# Antibody substitutions against a cyanobacterial DUF4351 protein

This site on a DUF4351 domain-containing protein from Cyanophyceae poses a problem of mixed chemistry. Phenylalanines and aliphatic side chains lie among acidic and basic residues, so a binder has to cover nonpolar surface while accommodating charges of both signs.

Target sequence: MKLSPLFSQRLEEATQSGKQEGRREILENLLVFRFGQLDDQLEVIIEQIMELPKEDLNRLILKLSSLSRDELLARFGGKN

Starting antibody Fv: VH: EVQLVESGGGVVQPGRSLRLSCAASGFTFSKHAMHWVRQAPGRGLEWVAVISYDGGYTHYVDSVKGRFTISRDNSKNTLYLQMNSLRAEDTAVYFCASIPIDGFPYKGYWGQGTLVTVSS VL: DIQMTQSPSSLSASVGDRVTITCRASQSVSNFLNWYQQKPGKAPNLLIFAASKLQSGVPSRFSGSGSGTEFTLTISSLQPEDFAAYYCLQFRRAPNTFGQGTRLEIK

A model of the two together, with the target as the first chain:
């Protein structure tokens, strides 16, 4: 499953501008689109994801639609 | 054309149950989180519940937790609300809705609502 | 929970007036803020999404501004069909919350 063309374009624009805030906004919008809203667990995930090197962050965002909530929590949120 | 059509409302006694349905068409239902919103007669809008695109995450307003269950069947493009232990304060028009997110091509849509009346 | 405080609760205005309605959030909702119009007996209609983006088909006299905690809906020149109830919605964090609404009435 892949991001819409509009999301891919916005991710590229935020990456070219170098704005951390733009990439965070894209990530937040994608998560709210998938899950309906943010919560405390998703906030922890966002903070961890935003600390990734930018290439790893971009790869993750592009694959985000194929990762479950449990998968995200296991990788970034301390789910046990 | 996008449509959201609620059904299953009616008049019931306190303590009874109802199941609402929302039939969706004209968009890719399985890619969107879906919401229930209600409006008591003469009152404002109250958000009730959300379900994630795959059904794996739900959240509810405190006043319905433990009594209402939101669910979806993506193969039938249908959203549900199971309402148990109904109370008079649950009397409202219930809408299903999608919320538009910046960066996605789909618009936010609302159904026309279904009336639930809880009275003796 | 994020509280949305909408003001005013009601407003009387004349056709042609400029009208401003505000919503304040108890904590940041970024741009996850929509504005809706609702006429009696009807479902709400989306006017503004992402705080400031005009929905397709909505007249340009409607505009939205703000981010974070303070948001404004403006109608630049009020028309007869604009007399309705107006609501903001935050959907950044569960539970999603509406403002209590503003009834806009003809003077």
């Amino acid at each position: 499953m892949k991001l819409s063309p509009l999301f891919s374009q916005r991710l590229e624009e935020a990456t070219q501008s170098g704005k951390q805030e733009g990439r965070r906004e894209i990530l937040e919008n994608l998560l709210v689109f998938r899950f309906g809203q943010l919560d405390d667990q998703l906030e922890v995930i966002i903070e961890q994801i935003m600390e990734l090197p930018k290439e790893d962050l971009n790869r993750l965002i592009l694959k985000l639609s194929s990762l479950s909530r449990d998968e995200l929590l296991a990788r970034f949120g301390g789910k046990n | 054309e996008v449509q959201l059509v609620e059904s299953g409302g009616g008049v019931v006694q306190p303590g009874r149950s109802l199941r609402l349905s929302c039939a969706a068409s004209g968009f890719t239902f399985s890619k969107h989180a879906m919401h229930w919103v209600r409006q008591a007669p003469g009152r404002g809008l109250e958000w009730v519940a959300v379900i994630s695109y795959d059904g794996g995450y739900t959240h509810y307003v405190d006043s319905v937790k433990g009594r209402f269950t939101i669910s979806r069947d993506n193969s039938k493009n249908t959203l549900y609300l199971q309402m148990n232990s109904l109370r008079a304060e649950d009397t409202a028009v219930y809408f299903c809705a999608s919320i538009p997110i910046d960066g996605f091509p789909y618009k936010g849509y609302w159904g026309q609502g279904t009336l639930v009346t809880v009275s003796s | 929970d994020i509280q949305m405080t909408q003001s005013p609760s009601s407003l009387s205005a004349s056709v042609g007036d400029r009208v401003t309605i505000t919503c304040r959030a108890s904590q940041s909702v970024s741009n996850f803020l929509n504005w809706y119009q609702q006429k009696p007996g009807k479902a709400p209609n989306l006017l503004i999404f992402a705080a400031s983006k005009l929905q397709s088909g909505v007249p340009s006299r409607f505009s939205g501004s703000g981010s974070g905690t303070e948001f404004t809906l403006t109608i630049s020149s009020l028309q007869p069909e604009d007399f309705a109830a107006y609501y903001c919605l935050q959907f950044r964090r569960a539970p999603n919350t509406f403002g209590q609404g503003t009834r806009l009435e003809i003077k």

All structures and binding effects here were computed, and experiments would be needed to confirm them. Antibody residues are marked VH or VL and numbered sequentially along each chain; unmarked residues belong to the target. Each mutant was built on the running best and compared with it.

## CDR-H2 and the light-chain charges

VH Y53R ranked about level with the starting design and was not kept. The tyrosine had lain against R34 and hydrogen-bonded to it. The arginine rested on M1 and F33 instead, which may have offset the lost bonds and its proximity to the positive R34.

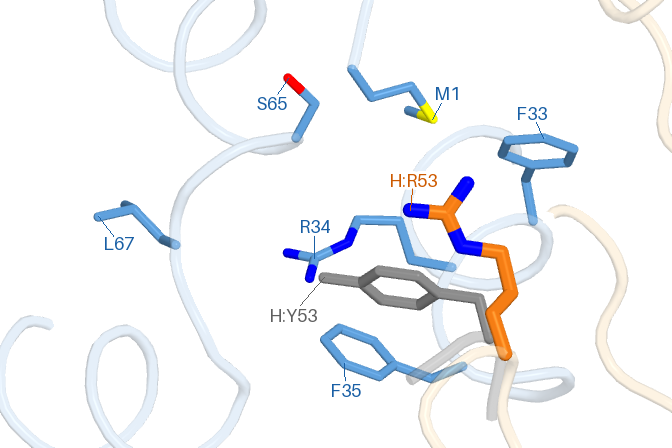
VH Y53R, with the old side chain gray, the new one orange, and target residues including M1, F33 and R34 blue. The close-ups each come from a single predicted structure, whose polar contacts are dashed; the discussion ignores those that don't recur across predictions.

VL N31L/K53L/R92M was predicted to weaken binding and was dropped. It removed a like-charge pairing with R10, but also the side chains that had hydrogen-bonded to E25 and formed salt bridges with E28 and E43. Those losses plausibly dominated, although the mutant could not be placed reliably on the target.

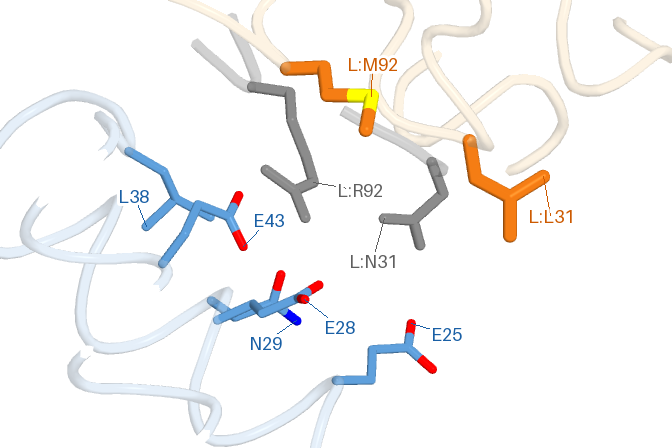
VL N31L/R92M overlaid on the earlier pose, near target E25, E28 and E43.

## CDR-H3 and its neighbors along the V32–F33 helix

VH I101V scored above the starting design and became the running best. Both side chains sat against N29, V32 and F33, so the contacts did not explain the gain. Valine, one carbon smaller, may have fitted the helix surface more easily.

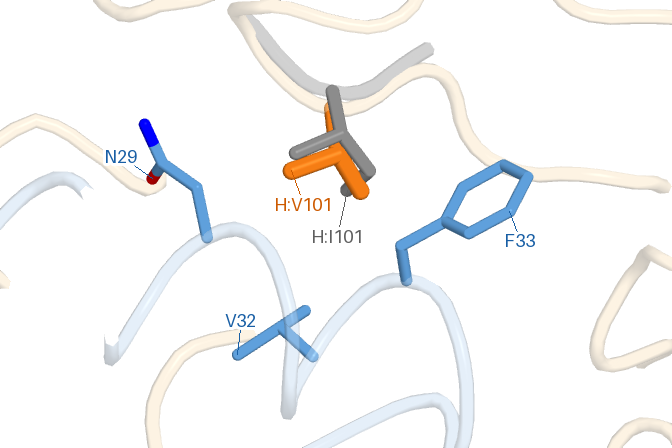
VH I101V beside target N29, V32 and F33.

VH S52R/G103A with VL F91I ranked far worse and was discarded. Previously, VH S52 had touched F35, the VH G103 backbone had bonded to S4, and VL F91 had covered V32. Crowding by the long arginine was one possible cause, but no dependable binding geometry emerged to check this.

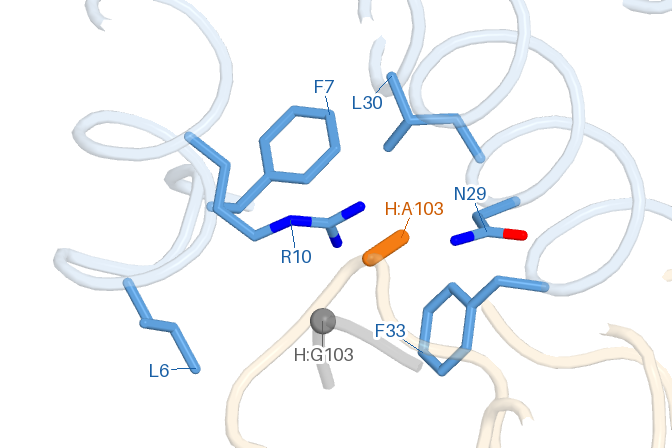
VH G103A among target F7, R10, N29 and F33.

VH Y53L/V101D/G103Y was computed to be roughly neutral and was not adopted. The leucine kept the packing and backbone bond with R34, while the aspartate only grazed the patch that valine had covered. VH Y103 gave up the S4 bond but spread across F7, R10, I26 and N29 and hydrogen-bonded to E25. Gains and losses may have cancelled.

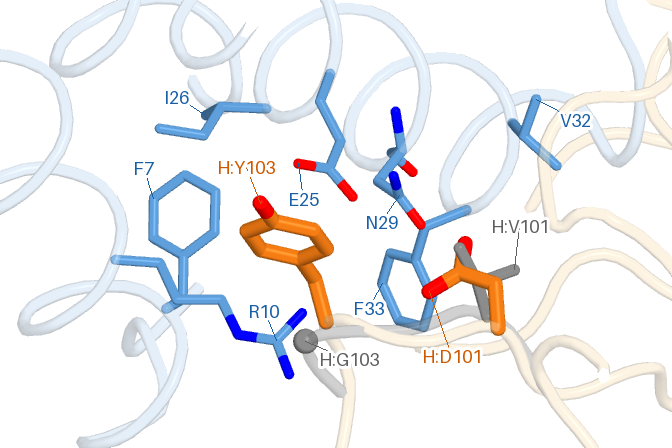
VH V101D/G103Y with target F7, R10, E25, N29 and F33.

VH D102E with VL F32Q/A94S scored below the running best, which stood. The glutamate lost the R10 salt bridge yet stayed near the negative E25. VL Q32 exchanged aromatic packing on E28, N29 and V32 for a hydrogen bond to N29, and VL S94 added one to Q37. The new bonds apparently did not repay the losses.

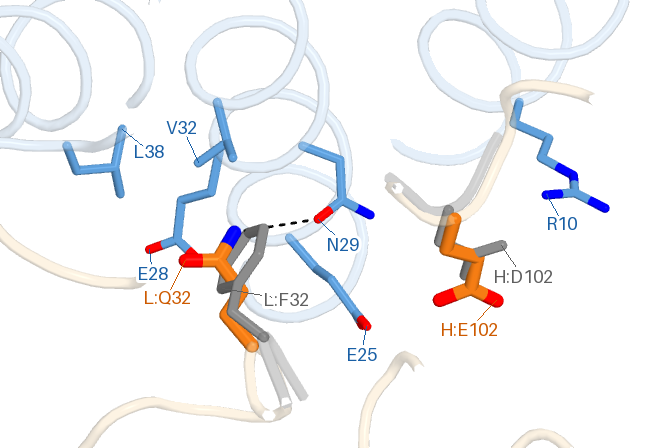
VL F32Q and VH D102E near target R10, E25, N29 and V32.

VH G103S/F104P/Y106L was computed to be unfavorable and was set aside. VH F104 had nestled against F7, L30 and F33, whereas proline touched L6 and made a backbone bond to S4. The serine reached F7 and the leucine retained F33, so loss of the phenyl ring from that hydrophobic cluster was a likely contributor.

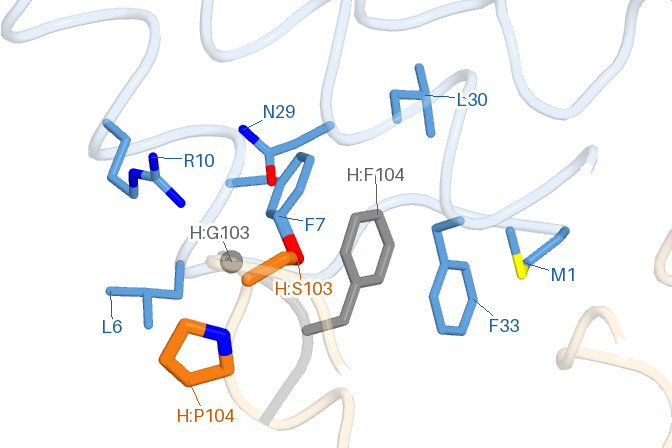
VH G103S/F104P with target L6, F7, L30 and F33.

VH Y53W/V101I with VL R92Y left the ranking essentially unchanged, and the running best stayed. Tryptophan preserved the backbone bond to R34 and reached S66, while isoleucine covered the same residues as valine. VL Y92 replaced the E28 and E43 salt bridges with a hydrogen bond and packing at E28. Since isoleucine had earlier ranked below valine, the aromatic substitutions may together have compensated.

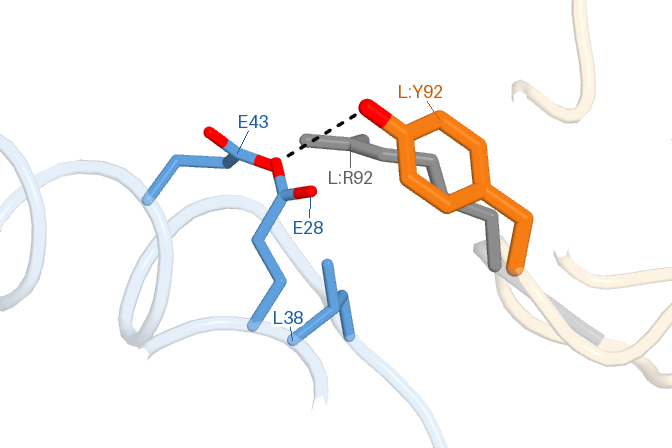
VL R92Y beside target E28, L38 and E43.

## Around CDR-H1 and CDR-L1

VH H32Q/I99L with VL S30T was predicted to strengthen binding, and all three substitutions were carried forward. Glutamine settled against F33, which histidine had only brushed. VH L99 made no persistent target contact, and VL T30 remained at the fringe of E28. Nearby, VH A33 gained a backbone bond with F33, and VH Y53 reached F35 and traded a hydrogen bond with R34 for one with the L67 backbone. This suggested a reseating of the heavy-chain loops, not attributable to any one substitution.

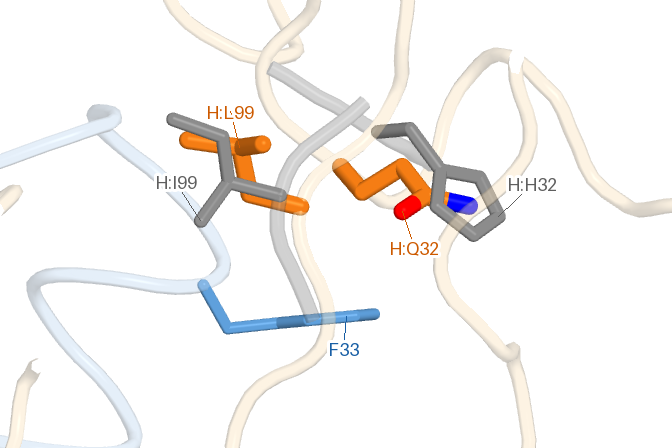
VH H32Q/I99L with target F33.

VL T30W ranked worse and was not retained. The indole added packing against R24, E25 and E28, but VL R92 and VL R93 lost their packing on L38 and D39. A bulky ring on this charged surface may have shifted CDR-L3 or shielded charges from water.

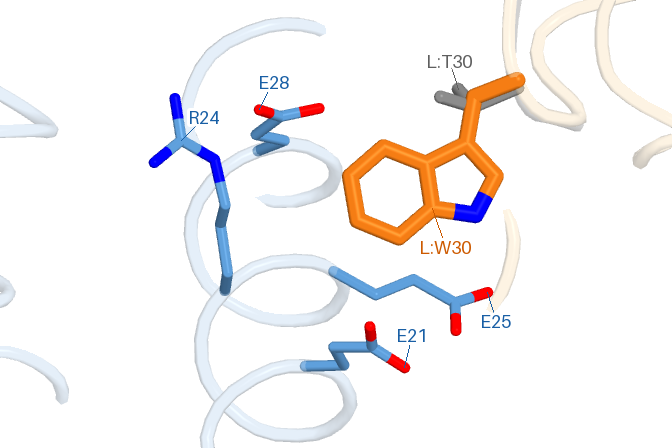
VL T30W facing target E21, R24, E25 and E28.

## CDR-H2 and the surrounding loops

VH Y57M with VL F91T/N96L was computed to be favorable and became the running best. Where tyrosine had leaned on R69, the flexible methionine also reached the nonpolar F35 and L42. VH D54 gained a salt bridge with R69, and VH Y53 bonded to R34 and the R69 backbone. Both new VL side chains made only marginal contact, and VL R93 lost its E43 bridge. The contacts therefore pointed to CDR-H2, although the methionine was never tested alone.

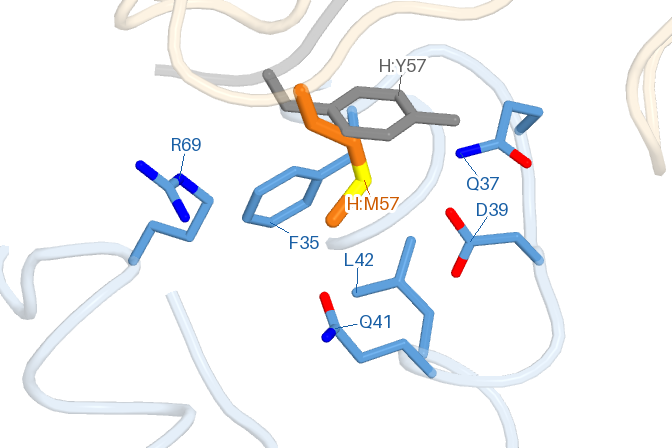
VH Y57M among target F35, Q37, L42 and R69.

VH K31Y/S52R/D102E scored far below the running best and was rejected. The original residues had touched M1, touched F35 and paired with R10, respectively. The modelled complex was too uncertain to interpret, although VH S52R and VH D102E had each appeared in an earlier unfavorable combination.

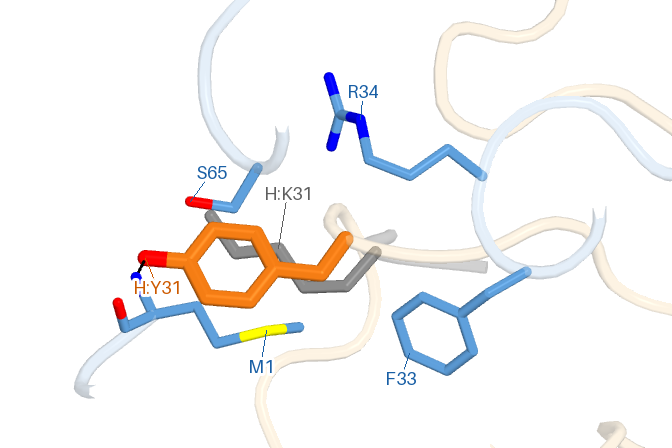
VH K31Y near target M1, F33, R34 and S65.

VH D54Q was predicted to weaken binding greatly and was dropped. The neutral glutamine lost the R69 salt bridge and merely skimmed L67 and S68. Neighboring VH Y53 also lost hydrogen bonds to R34 and the R69 backbone, suggesting that the charge pair had helped position the loop.

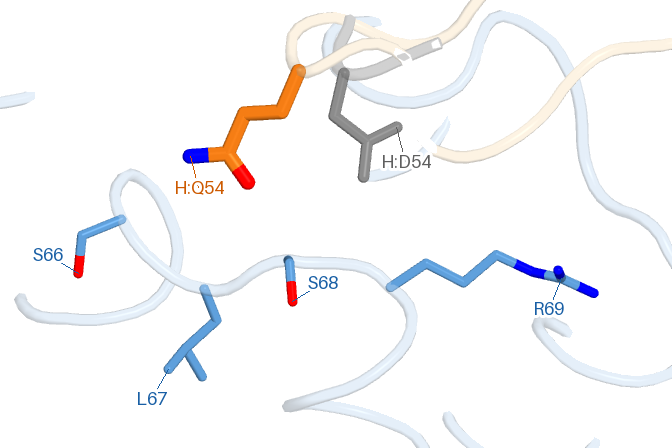
VH D54Q beside target L67, S68 and R69.

VH M57Y/V101S/F104G ranked worse, leaving the running best in place. The restored tyrosine engaged Q37 and R69 but not F35 or L42, and the VH D54 salt bridge disappeared. Serine kept only F33 of valine's partners, and glycine largely vacated the hydrophobic cluster. Any of these losses could have contributed.

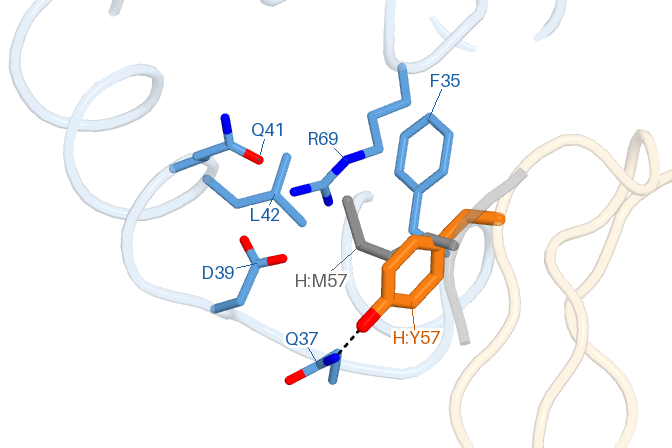
VH M57Y with target F35, Q37, L42 and R69.

VH Y53K was computed to be strongly unfavorable and was not kept. Lysine made only glancing contact with F33 and R34, giving up the tyrosine's packing and hydrogen bonds, and VH Q32 and VH A33 lost their hold on F33. Arginine had been tolerated here in the starting design, so positive charge alone was an unlikely explanation. The tyrosine may have mattered more once it also engaged F35 and R69.

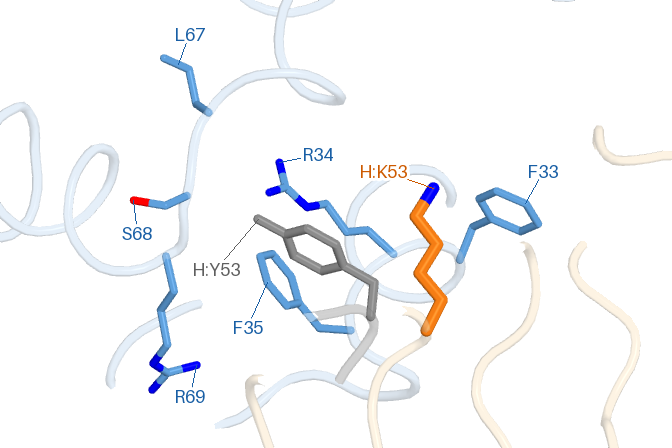
VH Y53K among target F33, R34, F35 and R69.

VH D54N ranked far worse and was discarded. Asparagine lost the R69 salt bridge and scarcely reached S68. Because it is nearly the same size as aspartate, this result and the glutamine mutant together implicated the negative charge.

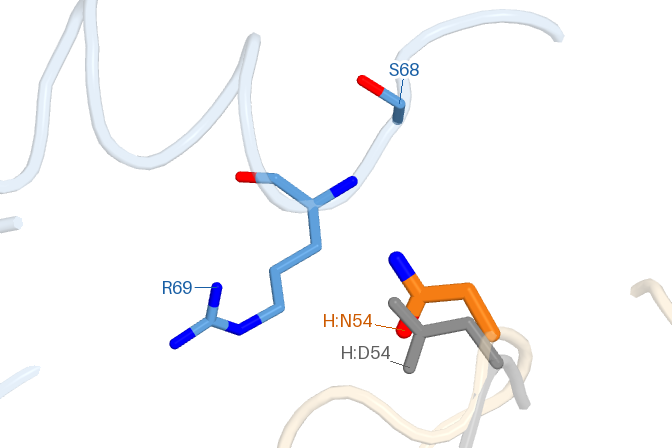
VH D54N beside target S68 and R69.

## The CDR-H3 tip and flanking positions

VH V50N/F104R with VL F32Y scored far below the running best and was set aside. VH V50 had made little contact, whereas VH F104 had lain against F7, L30 and F33, and VL F32 against E28, N29 and V32. Placing a charge in the hydrophobic cluster was a plausible cause, but the mutant had no trustworthy placement.

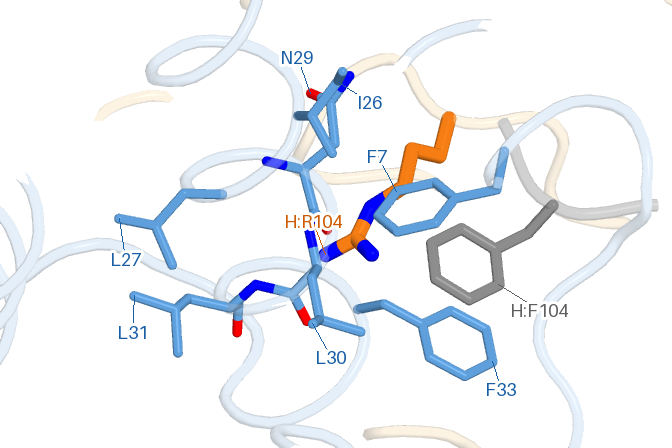
VH F104R overlaid on the earlier pose, among target F7, L30 and F33.

VH D102Y/P105V with VL A94L was predicted to weaken binding sharply and was not adopted. It removed the acid paired with R10, replaced a proline near S4 that may have shaped the loop, and enlarged a side chain resting on Q37. Without a reliable model of the complex, these effects could not be separated.

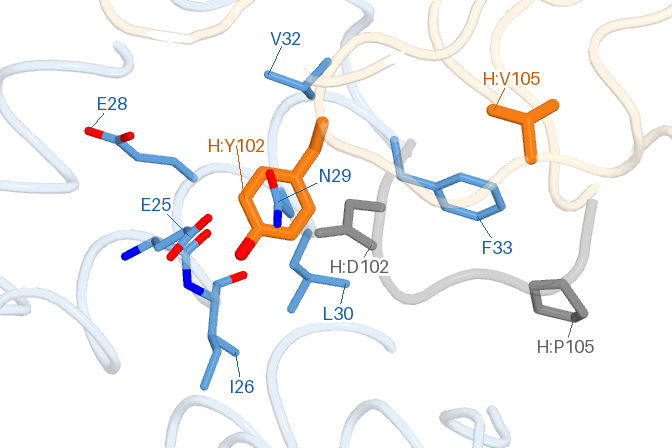
VH D102Y/P105V overlaid on the earlier pose, near target E25, N29 and F33.

## The whole interface

The best design overall carried VH H32Q/Y57M/I99L/I101V and VL S30T/F91T/N96L. It ranked far better than the start, and its interface was predicted with moderate confidence.

Final design: VH: EVQLVESGGGVVQPGRSLRLSCAASGFTFSKQAMHWVRQAPGRGLEWVAVISYDGGMTHYVDSVKGRFTISRDNSKNTLYLQMNSLRAEDTAVYFCASLPVDGFPYKGYWGQGTLVTVSS VL: DIQMTQSPSSLSASVGDRVTITCRASQSVTNFLNWYQQKPGKAPNLLIFAASKLQSGVPSRFSGSGSGTEFTLTISSLQPEDFAAYYCLQTRRAPLTFGQGTRLEIK

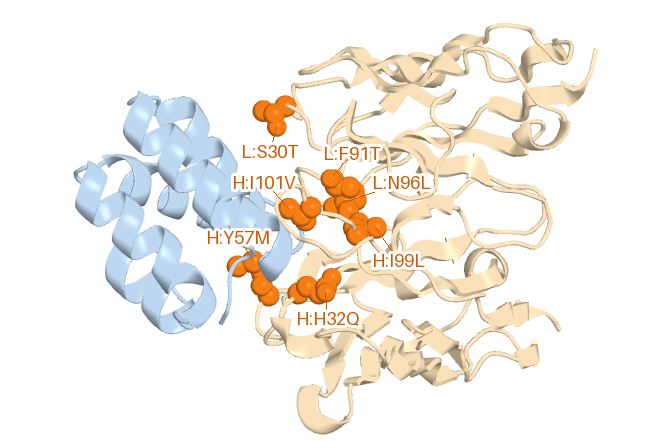
The final complex, with the target pale blue, the binder pale orange, and side chains that differ from the start as orange spheres.

The predictions most clearly favored an acidic side chain at VH 54, paired with R69, beside a tyrosine at VH 53 that engaged R34, F35 and the R69 backbone. Neutral amides at the former position and lysine at the latter carried large predicted penalties. Single substitutions also favored valine over isoleucine at VH 101, against N29, V32 and F33, and threonine over tryptophan at VL 30.

With less certainty, the combined mutants favored a flexible nonpolar side chain at VH 57 reaching F35 and L42, glutamine at VH 32 against F33, and aspartate at VH 102 paired with R10. They also supported keeping phenylalanine at VH 104, against F7, L30 and F33, and at VL 32. The predictions argued against arginine at VH 52, emptying or charging the hydrophobic cluster, and stripping the light chain of its polar partners for E25, E28 and E43.